# Changes to an antibody Fv against a spider RNase H domain

An arginine lay midway along a strand of the target, in a site that also included a hydrophobic patch and the end of a helix. The target was an RNase H type-1 domain-containing protein from Araneus ventricosus, and the binder was an antibody Fv. All structures and binding outcomes here were computational predictions, with nothing measured experimentally.

Target sequence: MEEMKGLMIFTDGSKMDGRVGCAFVIFYNKTELDYRKFRLNDSSTVFMAEVIAIQQAVRYVKANDLGQVNIISDSRSALMALSAVEEARDIINNIKEDIKEYKGKITLTWN

Starting Fv: VH: QVQLQESGPGLVKPSETLSLTCTVSGFSIKKHPLHWVRQAPGKGLEWLGVIWFGRYKNYNTPFTSRLTISVDTSKNQFSLKLSSVTAADTAVYYCARGFSYPRSHWGQGTLVTVSS VL: EIVLTQSPDFQSVTPKEKVTITCRASQSVYEDVHWYQQKPDQSPKLLIKHEDDLVSGIPSRFSGSGSGTDFTLTINSLEAEDAATYYCQQIFYSPKTFGQGTKLEIK

Co-folded model of the target and the binder:
């Protein structure tokens, strides 16, 4: 993170002791402002937890009309799936469409 | 120390504009979502609106034509203006820093009465 | 707009008893519900953030649970000082709506 400028959301998906969850943390410039957490089905994979974290971040940006937001994930596989031309998984395609439809600007960045 | 304090006239005449200022210390208003909430006497809490980072605004639907939230970053203050007030706008008005991590903070509230 | 409906509106309770207050949202708000306590002539005090996260300094007799549309605030052993009005709030969508409130009194 060479430059933390503007509104940024860092996403995370994790599995610990059989429980699966995801979260995102909201920053403006270098200041942590807020977070959101989401409980997931215990059968969820870490990959799906990462994808759902990004989905929830996109939903939050749209639900609050935050304008221009950079969403940051350390999940290379989730971001590759979201950038792929062909994708069979409904959740990935729904995220792509949500980003495309939003009148502001949502950028996805690998960290 | 994070502190928020509302100030403004306690009495406003019907049809005029209610104007309040929240003075903030211990943090920068440009770095946090800042809210106005009100509570009519004997009633529940009503969210009025937010300004995010001194820039992005969302207002509660009934207030979109009457409410303006603004900032003065040089004074670390943000303000509420509510036009065309009636007795229904009589309430205690609170300013609050985001409902966020770490803990959110509320002002002590200021009563505004709308009366002739 | 998300409507939050609390139940009950009012409850008179004996000390040491368990109290349950519910909050029902008109559509899913995920886990993004806060709970507040408000005593007369005071600003609201945050008790529980994000459905079940107890705020530092709040007694452990308070707890939150729920998900989606149905949320619960529980006071496991009511103290006299817990007499107050309690509000839920959803914080995922704008506008950030509150429930109508639940007033607790001590018998």
């Amino acid at each position: 993170m060479e430059e933390m400028k503007g509104l940024m959301i860092f996403t995370d998906g994790s599995k610990m002791d059989g429980r699966v969850g995801c979260a995102f943390v909201i920053f403006y410039n270098k200041t942590e402002l807020d977070y959101r957490k989401f409980r997931l089905n215990d059968s969820s994979t870490v990959f799906m937890a990462e994808v759902i974290a990004i989905q929830q971040a996109v939903r939050y940006v749209k639900a609050n009309d935050l304008g221009q937001v950079n969403i940051i994930s350390d999940s290379r596989s989730a971001l590759m799936a979201l950038s792929a031309v062909e994708e069979a998984r409904d959740i990935i395609n729904n995220i792509k469409e949500d980003i495309k439809e939003y009148k502001g600007k949502i950028t996805l960045t690998w960290n | 120390q994070v502190q928020l304090q509302e100030s403004g006239p306690g009495l406003v005449k019907p049809s005029e504009t209610l104007s309040l200022t929240c003075t903030v210390s211990g943090f920068s208003i440009k770095k946090h979502p800042l809210h106005w909430v009100r509570q009519a006497p004997g009633k529940g809490l009503e969210w009025l609106g937010v300004i995010w980072f001194g820039r992005y605004k969302n207002y509660n639907t009934p207030f979109t034509s009457r409410l303006t939230i603004s900032v003065d970053t040089s004074k670390n203050q943000f303000s509420l203006k509510l036009s065309s007030v009636t007795a229904a706008d009589t309430a205690v008005y609170y300013c609050a820093r985001g409902f966020s991590y770490p803990r959110s903070h509320w002002g002590q509230g200021t009563l505004v009465t709308v009366s002739s | 707009e998300i409507v939050l409906t609390q139940s009950p509106d009012f409850q008179s309770v004996t000390p040491k008893e368990k109290v349950t207050i519910t909050c029902r949202a008109s559509q899913s708000v995920y886990e993004d519900v806060h709970w507040y306590q408000q005593k007369p002539d005071q600003s609201p005090k945050l008790l529980i953030k994000h459905e079940d996260d107890l705020v530092s300094g709040i007694p452990s007799r308070f707890s939150g649970s729920g998900s989606g549309t149905d949320f619960t605030l529980t006071i496991n052993s009511l103290e006299a000082e817990d007499a107050a009005t309690y509000y839920c709030q959803q914080i995922f969508y704008s506008p950030k709506t509150f429930g109508q409130g639940t007033k607790l009194e001590i018998k």

Binder residues are marked HC (heavy chain) or LC (light chain), and unmarked residues belong to the target. Numbering is sequential along each chain. Each step was made on the running best, initially the starting Fv.

## Step 1: HC Phe99→His, LC Asp53→Tyr, LC Ile91→Tyr

HC Phe99 had no stable contact, LC Asp53 hydrogen-bonded to target Tyr35, and LC Ile91 met Arg36 through packing and a backbone hydrogen bond. The combination was computed to be neutral and was set aside. All three replacements only grazed the target. A new backbone hydrogen bond between HC Tyr101 and Leu33 may have offset the losses.

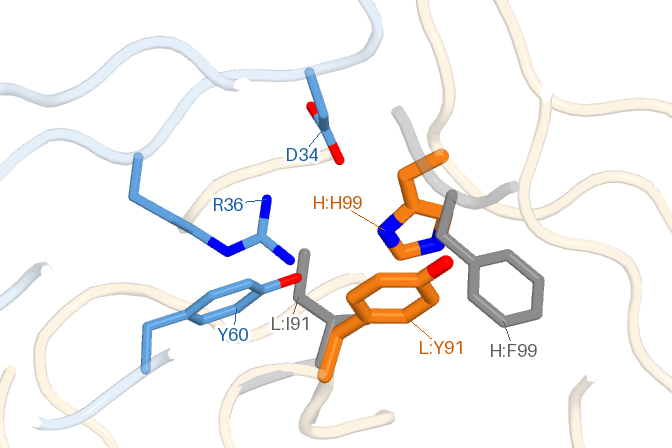
LC Ile91→Tyr and HC Phe99→His, with old side chains in gray, new ones in orange, and target Asp34, Arg36 and Tyr60 in blue. Throughout, dashed lines are the polar contacts of just the one model drawn; only those that persist from model to model count as bonds in the text.

## Step 2: LC His50→Val

LC His50 lay against target Tyr35 and Arg36 and hydrogen-bonded to the Tyr35 backbone. Predicted binding hardly moved, so histidine stayed. Valine made no lasting contact, suggesting that those interactions contributed little overall.

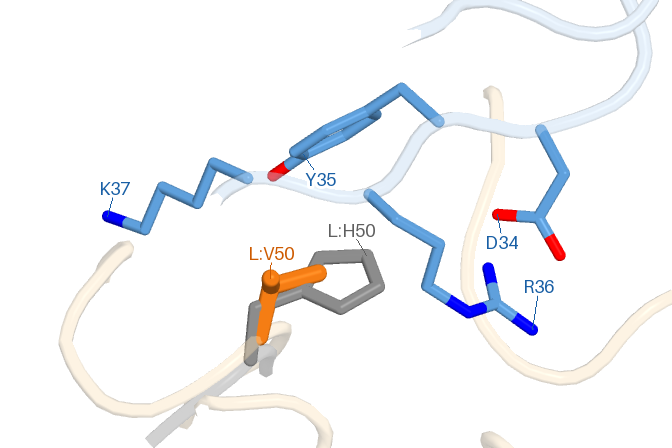
LC His50→Val beside target Asp34, Tyr35, Arg36 and Lys37.

## Step 3: HC Tyr56→Asp

HC Tyr56 rested on the target loop at Leu66 and Gly67. The variant was a comparable predicted binder and was not kept. Aspartate merely brushed the loop, so the ring's packing seemed dispensable in this pose.

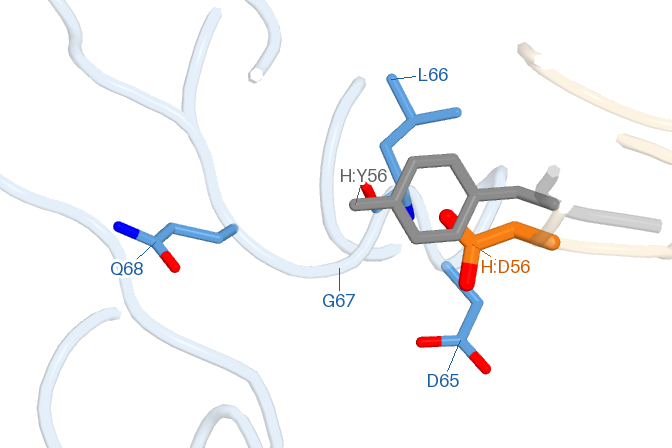
HC Tyr56→Asp near target Asp65, Leu66 and Gly67.

## Step 4: HC Trp52→Val

HC Trp52 packed against target Asn64 and Leu66. Shrinking it was computed to be neutral, leaving the running best unchanged. Valine retained only Leu66, but LC Glu31 gained contacts with Lys37 and the Arg39 backbone, possibly compensating.

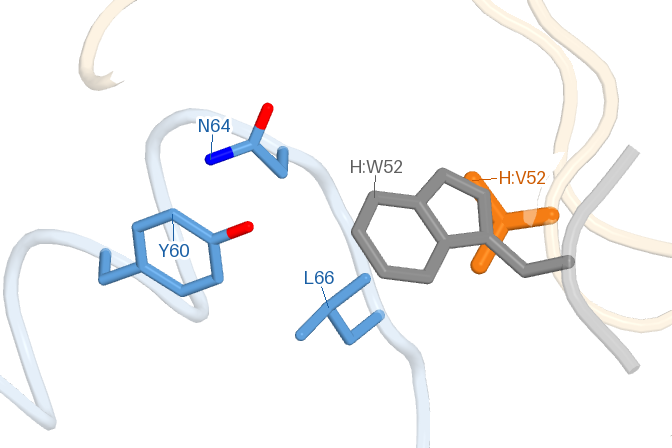
HC Trp52→Val with target Tyr60, Asn64 and Leu66.

## Step 5: HC Gly54→Pro

HC Gly54, in CDR-H2, had no consistent target contact. Proline gave a far better predicted binder, which became the running best.

Proline itself only skimmed target Tyr28, but its neighbors rearranged. HC Trp52 reached Leu7 and Leu33, while HC Phe53 traded its packing on Leu7, Tyr28 and Leu33 for a backbone hydrogen bond to Tyr28. Proline restricts a backbone that glycine leaves flexible, and probably favored a loop shape that presented the tryptophan to the hydrophobic patch.

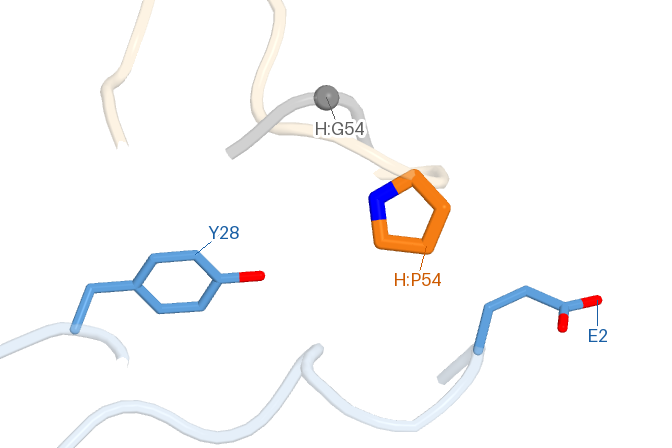
HC Gly54→Pro near target Glu2 and Tyr28, with the old binder overlaid on the new pose.

## Step 6: HC Tyr56→Arg, HC Asn58→Asp, HC Tyr101→Phe

HC Tyr56 now touched target Leu66 and hydrogen-bonded to the Asn64 backbone. HC Asn58 grazed Asn64, and HC Tyr101 grazed Leu33 and Tyr35. The set was computed to be unfavorable and was dropped.

Arginine kept the tyrosine's contacts and added a bond to the Asp65 backbone, phenylalanine settled on Tyr35, and aspartate found no stable partner. However, HC Trp52 lost Leu7 and LC Ser94 lost its bond to Asn64. These losses may have outweighed the gains, though no single change could be blamed.

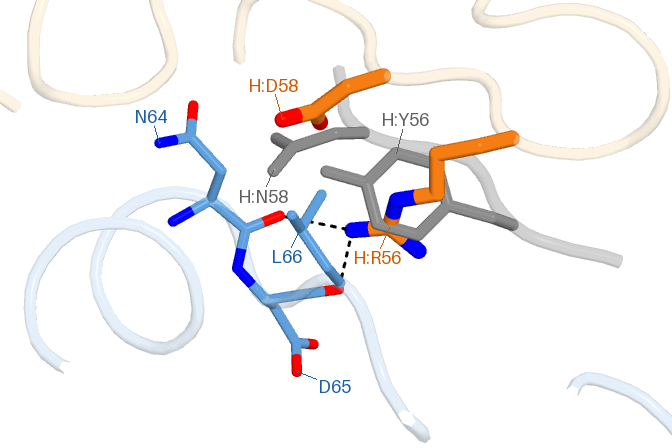
HC Tyr56→Arg and HC Asn58→Asp beside target Asn64, Asp65 and Leu66.

## Step 7: HC Pro54→Leu

HC Pro54 had only a glancing contact with target Tyr28. Leucine made a far poorer predicted binder, and proline was retained. Leucine held no contact, HC Phe53 returned to its earlier packing, and HC Trp52 left Leu7. This reversal suggested that proline's backbone constraint mattered more than hydrophobic bulk.

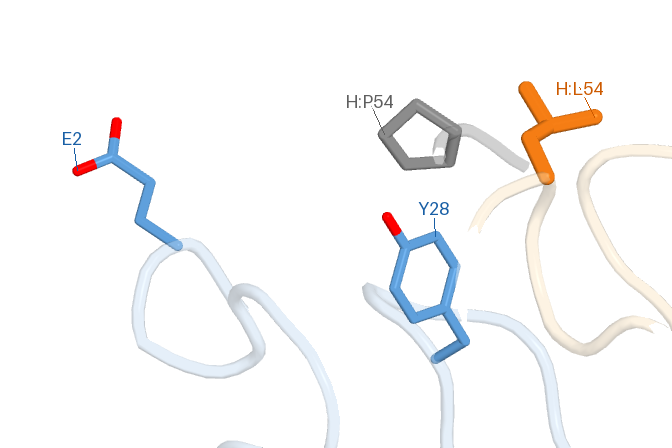
HC Pro54→Leu near target Glu2 and Tyr28.

## Step 8: HC Arg55→Ile

HC Arg55, next to the proline, had no regular partner on the target. The change was computed to be favorable and was carried forward. Isoleucine packed against Leu7 and Tyr28, where a branched nonpolar side chain likely fitted better than a charged one. Elsewhere, HC Ser100 gained a hydrogen bond to Arg36, while LC Asp52 lost its salt bridge to Lys37.

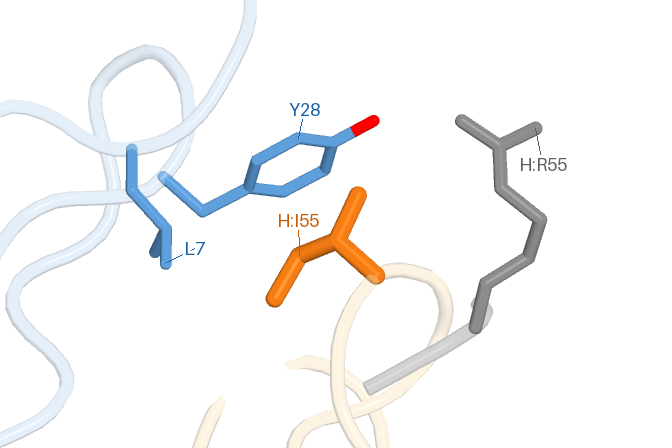
HC Arg55→Ile with target Leu7 and Tyr28, the old binder superimposed on the new pose.

## Step 9: HC Tyr101→Gly

HC Tyr101, in CDR-H3, had no persistent contact at this stage. The glycine variant was a poorer predicted binder and was discarded. Glycine made none either, so direct contacts did not explain the result. A looser loop might have accounted for LC Tyr30 and LC His50 losing their packing on target Arg59 and Lys37, respectively.

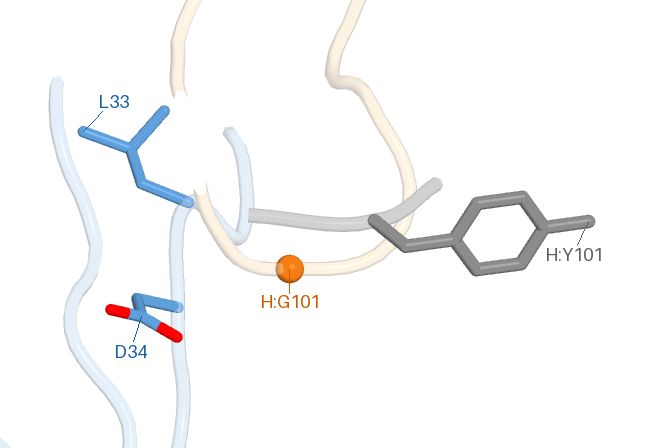
HC Tyr101→Gly near target Leu33 and Asp34, with the old binder placed on the new pose.

## Step 10: LC Ile91→Met

LC Ile91 packed against target Arg36 and bonded to it through the backbone. Methionine left predicted binding about level and was not adopted. The backbone bond survived without the packing. HC Ser100 lost its bonds to Asp34 and Arg36, perhaps balanced by HC Tyr101 reaching Glu32 and Tyr35.

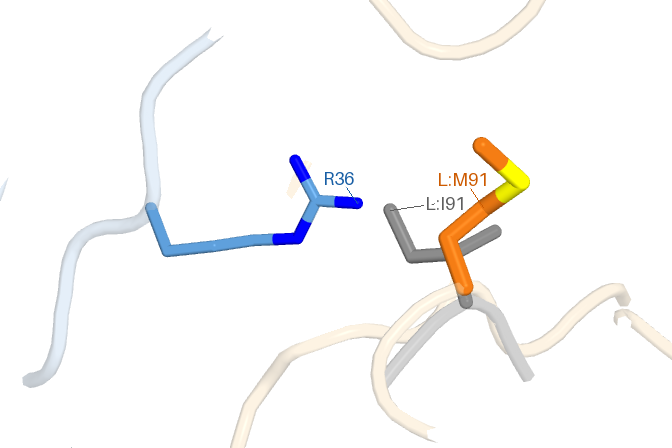
LC Ile91→Met beside target Arg36.

## Step 11: HC Lys31→His

HC Lys31, in CDR-H1, leaned on target Thr31. Histidine was computed to be unfavorable, so lysine remained. The new side chain touched the same threonine, leaving the result unexplained by contacts, although lysine's charge or flexibility may have mattered.

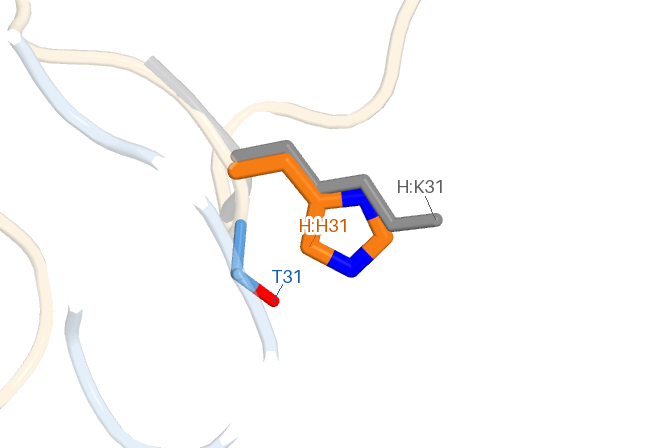
HC Lys31→His beside target Thr31.

## Step 12: HC Ile55→Gln

HC Ile55 sat against target Leu7 and Tyr28. Glutamine yielded a poorer predicted binder and was rejected. It had no stable contact, and HC Pro54 also lost its packing on Tyr28. With arginine and glutamine both failing to engage it, the patch appeared to prefer a nonpolar partner.

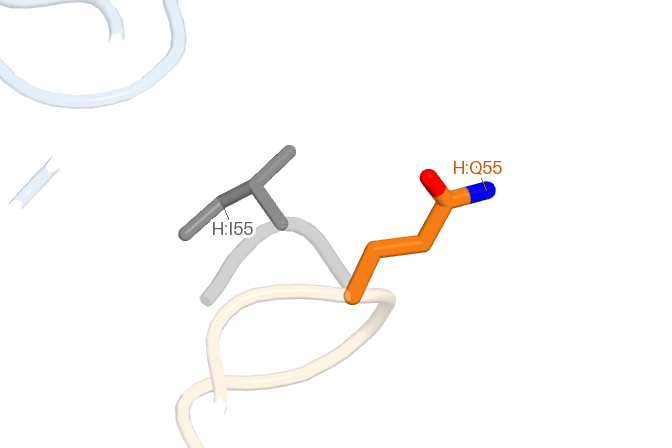
HC Ile55→Gln, with the old binder overlaid on the new pose and no target residue near enough to draw.

## Step 13: HC Pro102→Ala

HC Pro102, in CDR-H3, made no sustained target contact. Alanine was computed to be neutral, and the running best stood. It made no contact either, though HC Tyr101 gained a bond to the Leu33 backbone. This loop apparently did not depend on its proline.

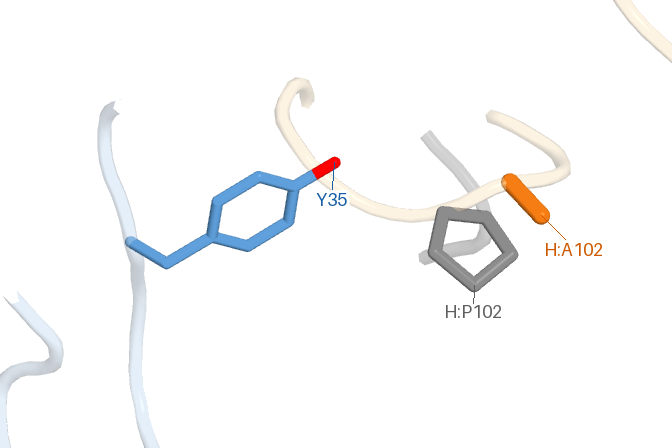
HC Pro102→Ala near target Tyr35.

## Step 14: HC Trp52→Leu, LC Phe92→Ile, LC Lys96→Arg

HC Trp52 covered target Leu7, Ile26, Leu33 and Leu66. LC Phe92 nestled among Phe38, Arg59, Tyr60 and Ala63, with a backbone bond to Asn64. LC Lys96 hydrogen-bonded to Asn64, close to the like charge of Arg36. Together the changes were computed to be strongly unfavorable, and none was kept.

Leucine touched only Tyr28 and isoleucine scarcely reached Ala63, while arginine preserved the Asn64 bond. Lost aromatic packing was the likely cause, but the individual costs could not be separated.

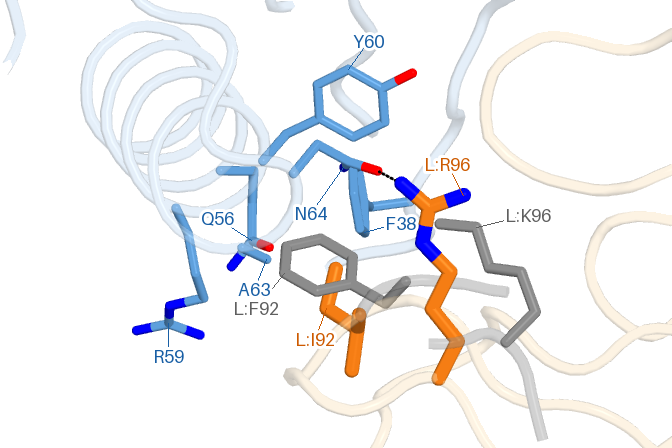
LC Phe92→Ile and LC Lys96→Arg with target Phe38, Arg59, Tyr60, Ala63 and Asn64.

## Step 15: LC Glu31→Asp, LC Asp32→Ser, LC Lys96→Tyr

LC Glu31 brushed target Phe38 and Arg39, LC Asp32 formed a salt bridge with Arg36, and LC Lys96 bonded to Asn64 near that same arginine. The result was a better predicted binder and became the running best.

LC Asp31 packed against Phe38 and hydrogen-bonded to the Arg39 backbone, while LC Ser32 gave up the salt bridge. LC Tyr96 both bonded to and packed against Asn64. Closer packing and removal of a positive charge beside Arg36 may each have helped, but the gain belonged to the group.

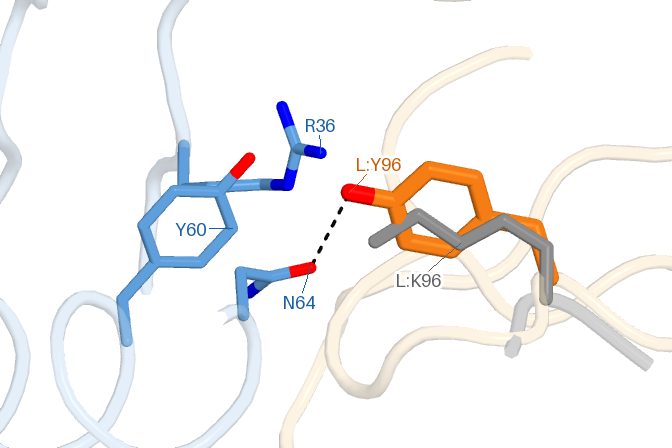
LC Lys96→Tyr with target Arg36, Tyr60 and Asn64.

## Step 16: LC Ser32→Glu, LC Ile91→Trp, LC Phe92→Leu

LC Ser32 lightly touched target Arg36 and Phe38, LC Ile91 held Arg36, and LC Phe92 bridged Phe38 and the helix. This variant was a far poorer predicted binder and was abandoned.

The pose shifted. Glutamate met Arg36 and the Lys37 backbone, tryptophan kept only the backbone bond to Arg36, and leucine retained Phe38 but lost the helix. As in step 14, removing the phenyl ring plausibly hurt, though the bulky tryptophan could also have displaced the binder.

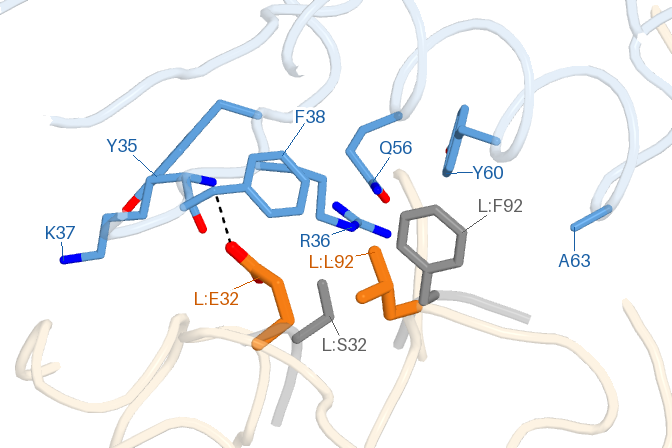
LC Phe92→Leu and LC Ser32→Glu with target Arg36, Lys37, Phe38, Tyr60 and Ala63.

## Step 17: LC Tyr93→Ile

LC Tyr93 rested on target Ala63, near the helix end. Isoleucine was computed to be highly unfavorable, and tyrosine stayed. The complex could not be modelled reliably, so no new contacts could be assigned. The ring may have supported the shape of CDR-L3, but that remained a guess.

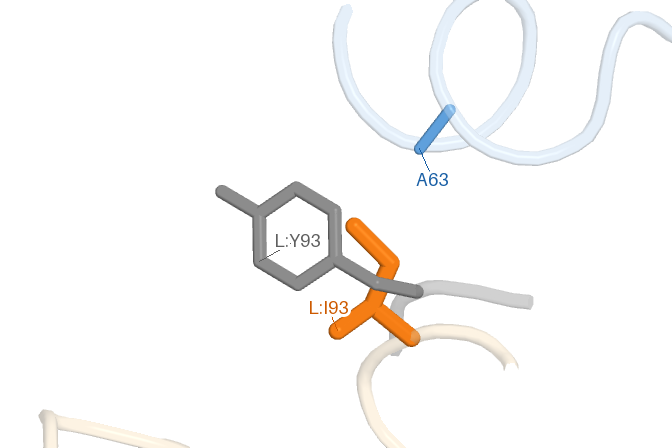
LC Tyr93→Ile near target Ala63.

## Step 18: HC Asn58→Gly

HC Asn58 made marginal contact with target Asn64. Glycine gave a similar predicted binder and was not carried forward. The faint contact disappeared, consistent with a peripheral side chain that contributed little.

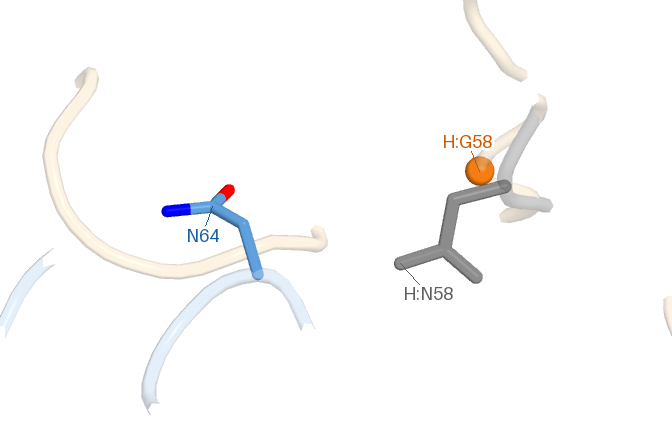
HC Asn58→Gly near target Asn64.

## The resulting design

The overall best came from step 15 and was a far better predicted binder than the start, with a confidently modelled interface. It carried HC Gly54→Pro, HC Arg55→Ile, LC Glu31→Asp, LC Asp32→Ser and LC Lys96→Tyr.

Final Fv: VH: QVQLQESGPGLVKPSETLSLTCTVSGFSIKKHPLHWVRQAPGKGLEWLGVIWFPIYKNYNTPFTSRLTISVDTSKNQFSLKLSSVTAADTAVYYCARGFSYPRSHWGQGTLVTVSS VL: EIVLTQSPDFQSVTPKEKVTITCRASQSVYDSVHWYQQKPDQSPKLLIKHEDDLVSGIPSRFSGSGSGTDFTLTINSLEAEDAATYYCQQIFYSPYTFGQGTKLEIK

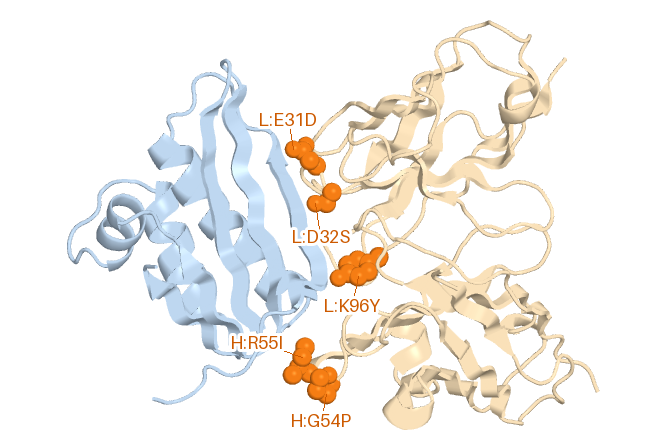
The whole final complex, with the target pale blue, the binder pale orange and side chains that differ from the start as orange spheres.

## What the predictions favored

At the hydrophobic patch around target Leu7, Tyr28 and Leu33, the predictions favored a constrained, nonpolar CDR-H2. Single changes supported proline at HC 54 and isoleucine at HC 55. HC Trp52 was replaceable in the starting pose but spread across the patch in later designs.

Between target Phe38 and the helix, they favored aromatic rings at LC 92 and LC 93, although only the latter was tested alone. Around Arg36, Arg39 and Asn64, they preferred LC Asp31, LC Ser32 and LC Tyr96 as a set, which offered hydrogen bonds and packing without a salt bridge to Arg36. HC Lys31 and HC Tyr101 were also worth keeping, for less clear reasons.

The predictions argued against glycine or leucine at HC 54, polar or charged side chains at HC 55, histidine at HC 31 and glycine at HC 101. They also strongly disfavored every design that exchanged the aromatic ring at LC 92 or LC 93 for a smaller aliphatic side chain.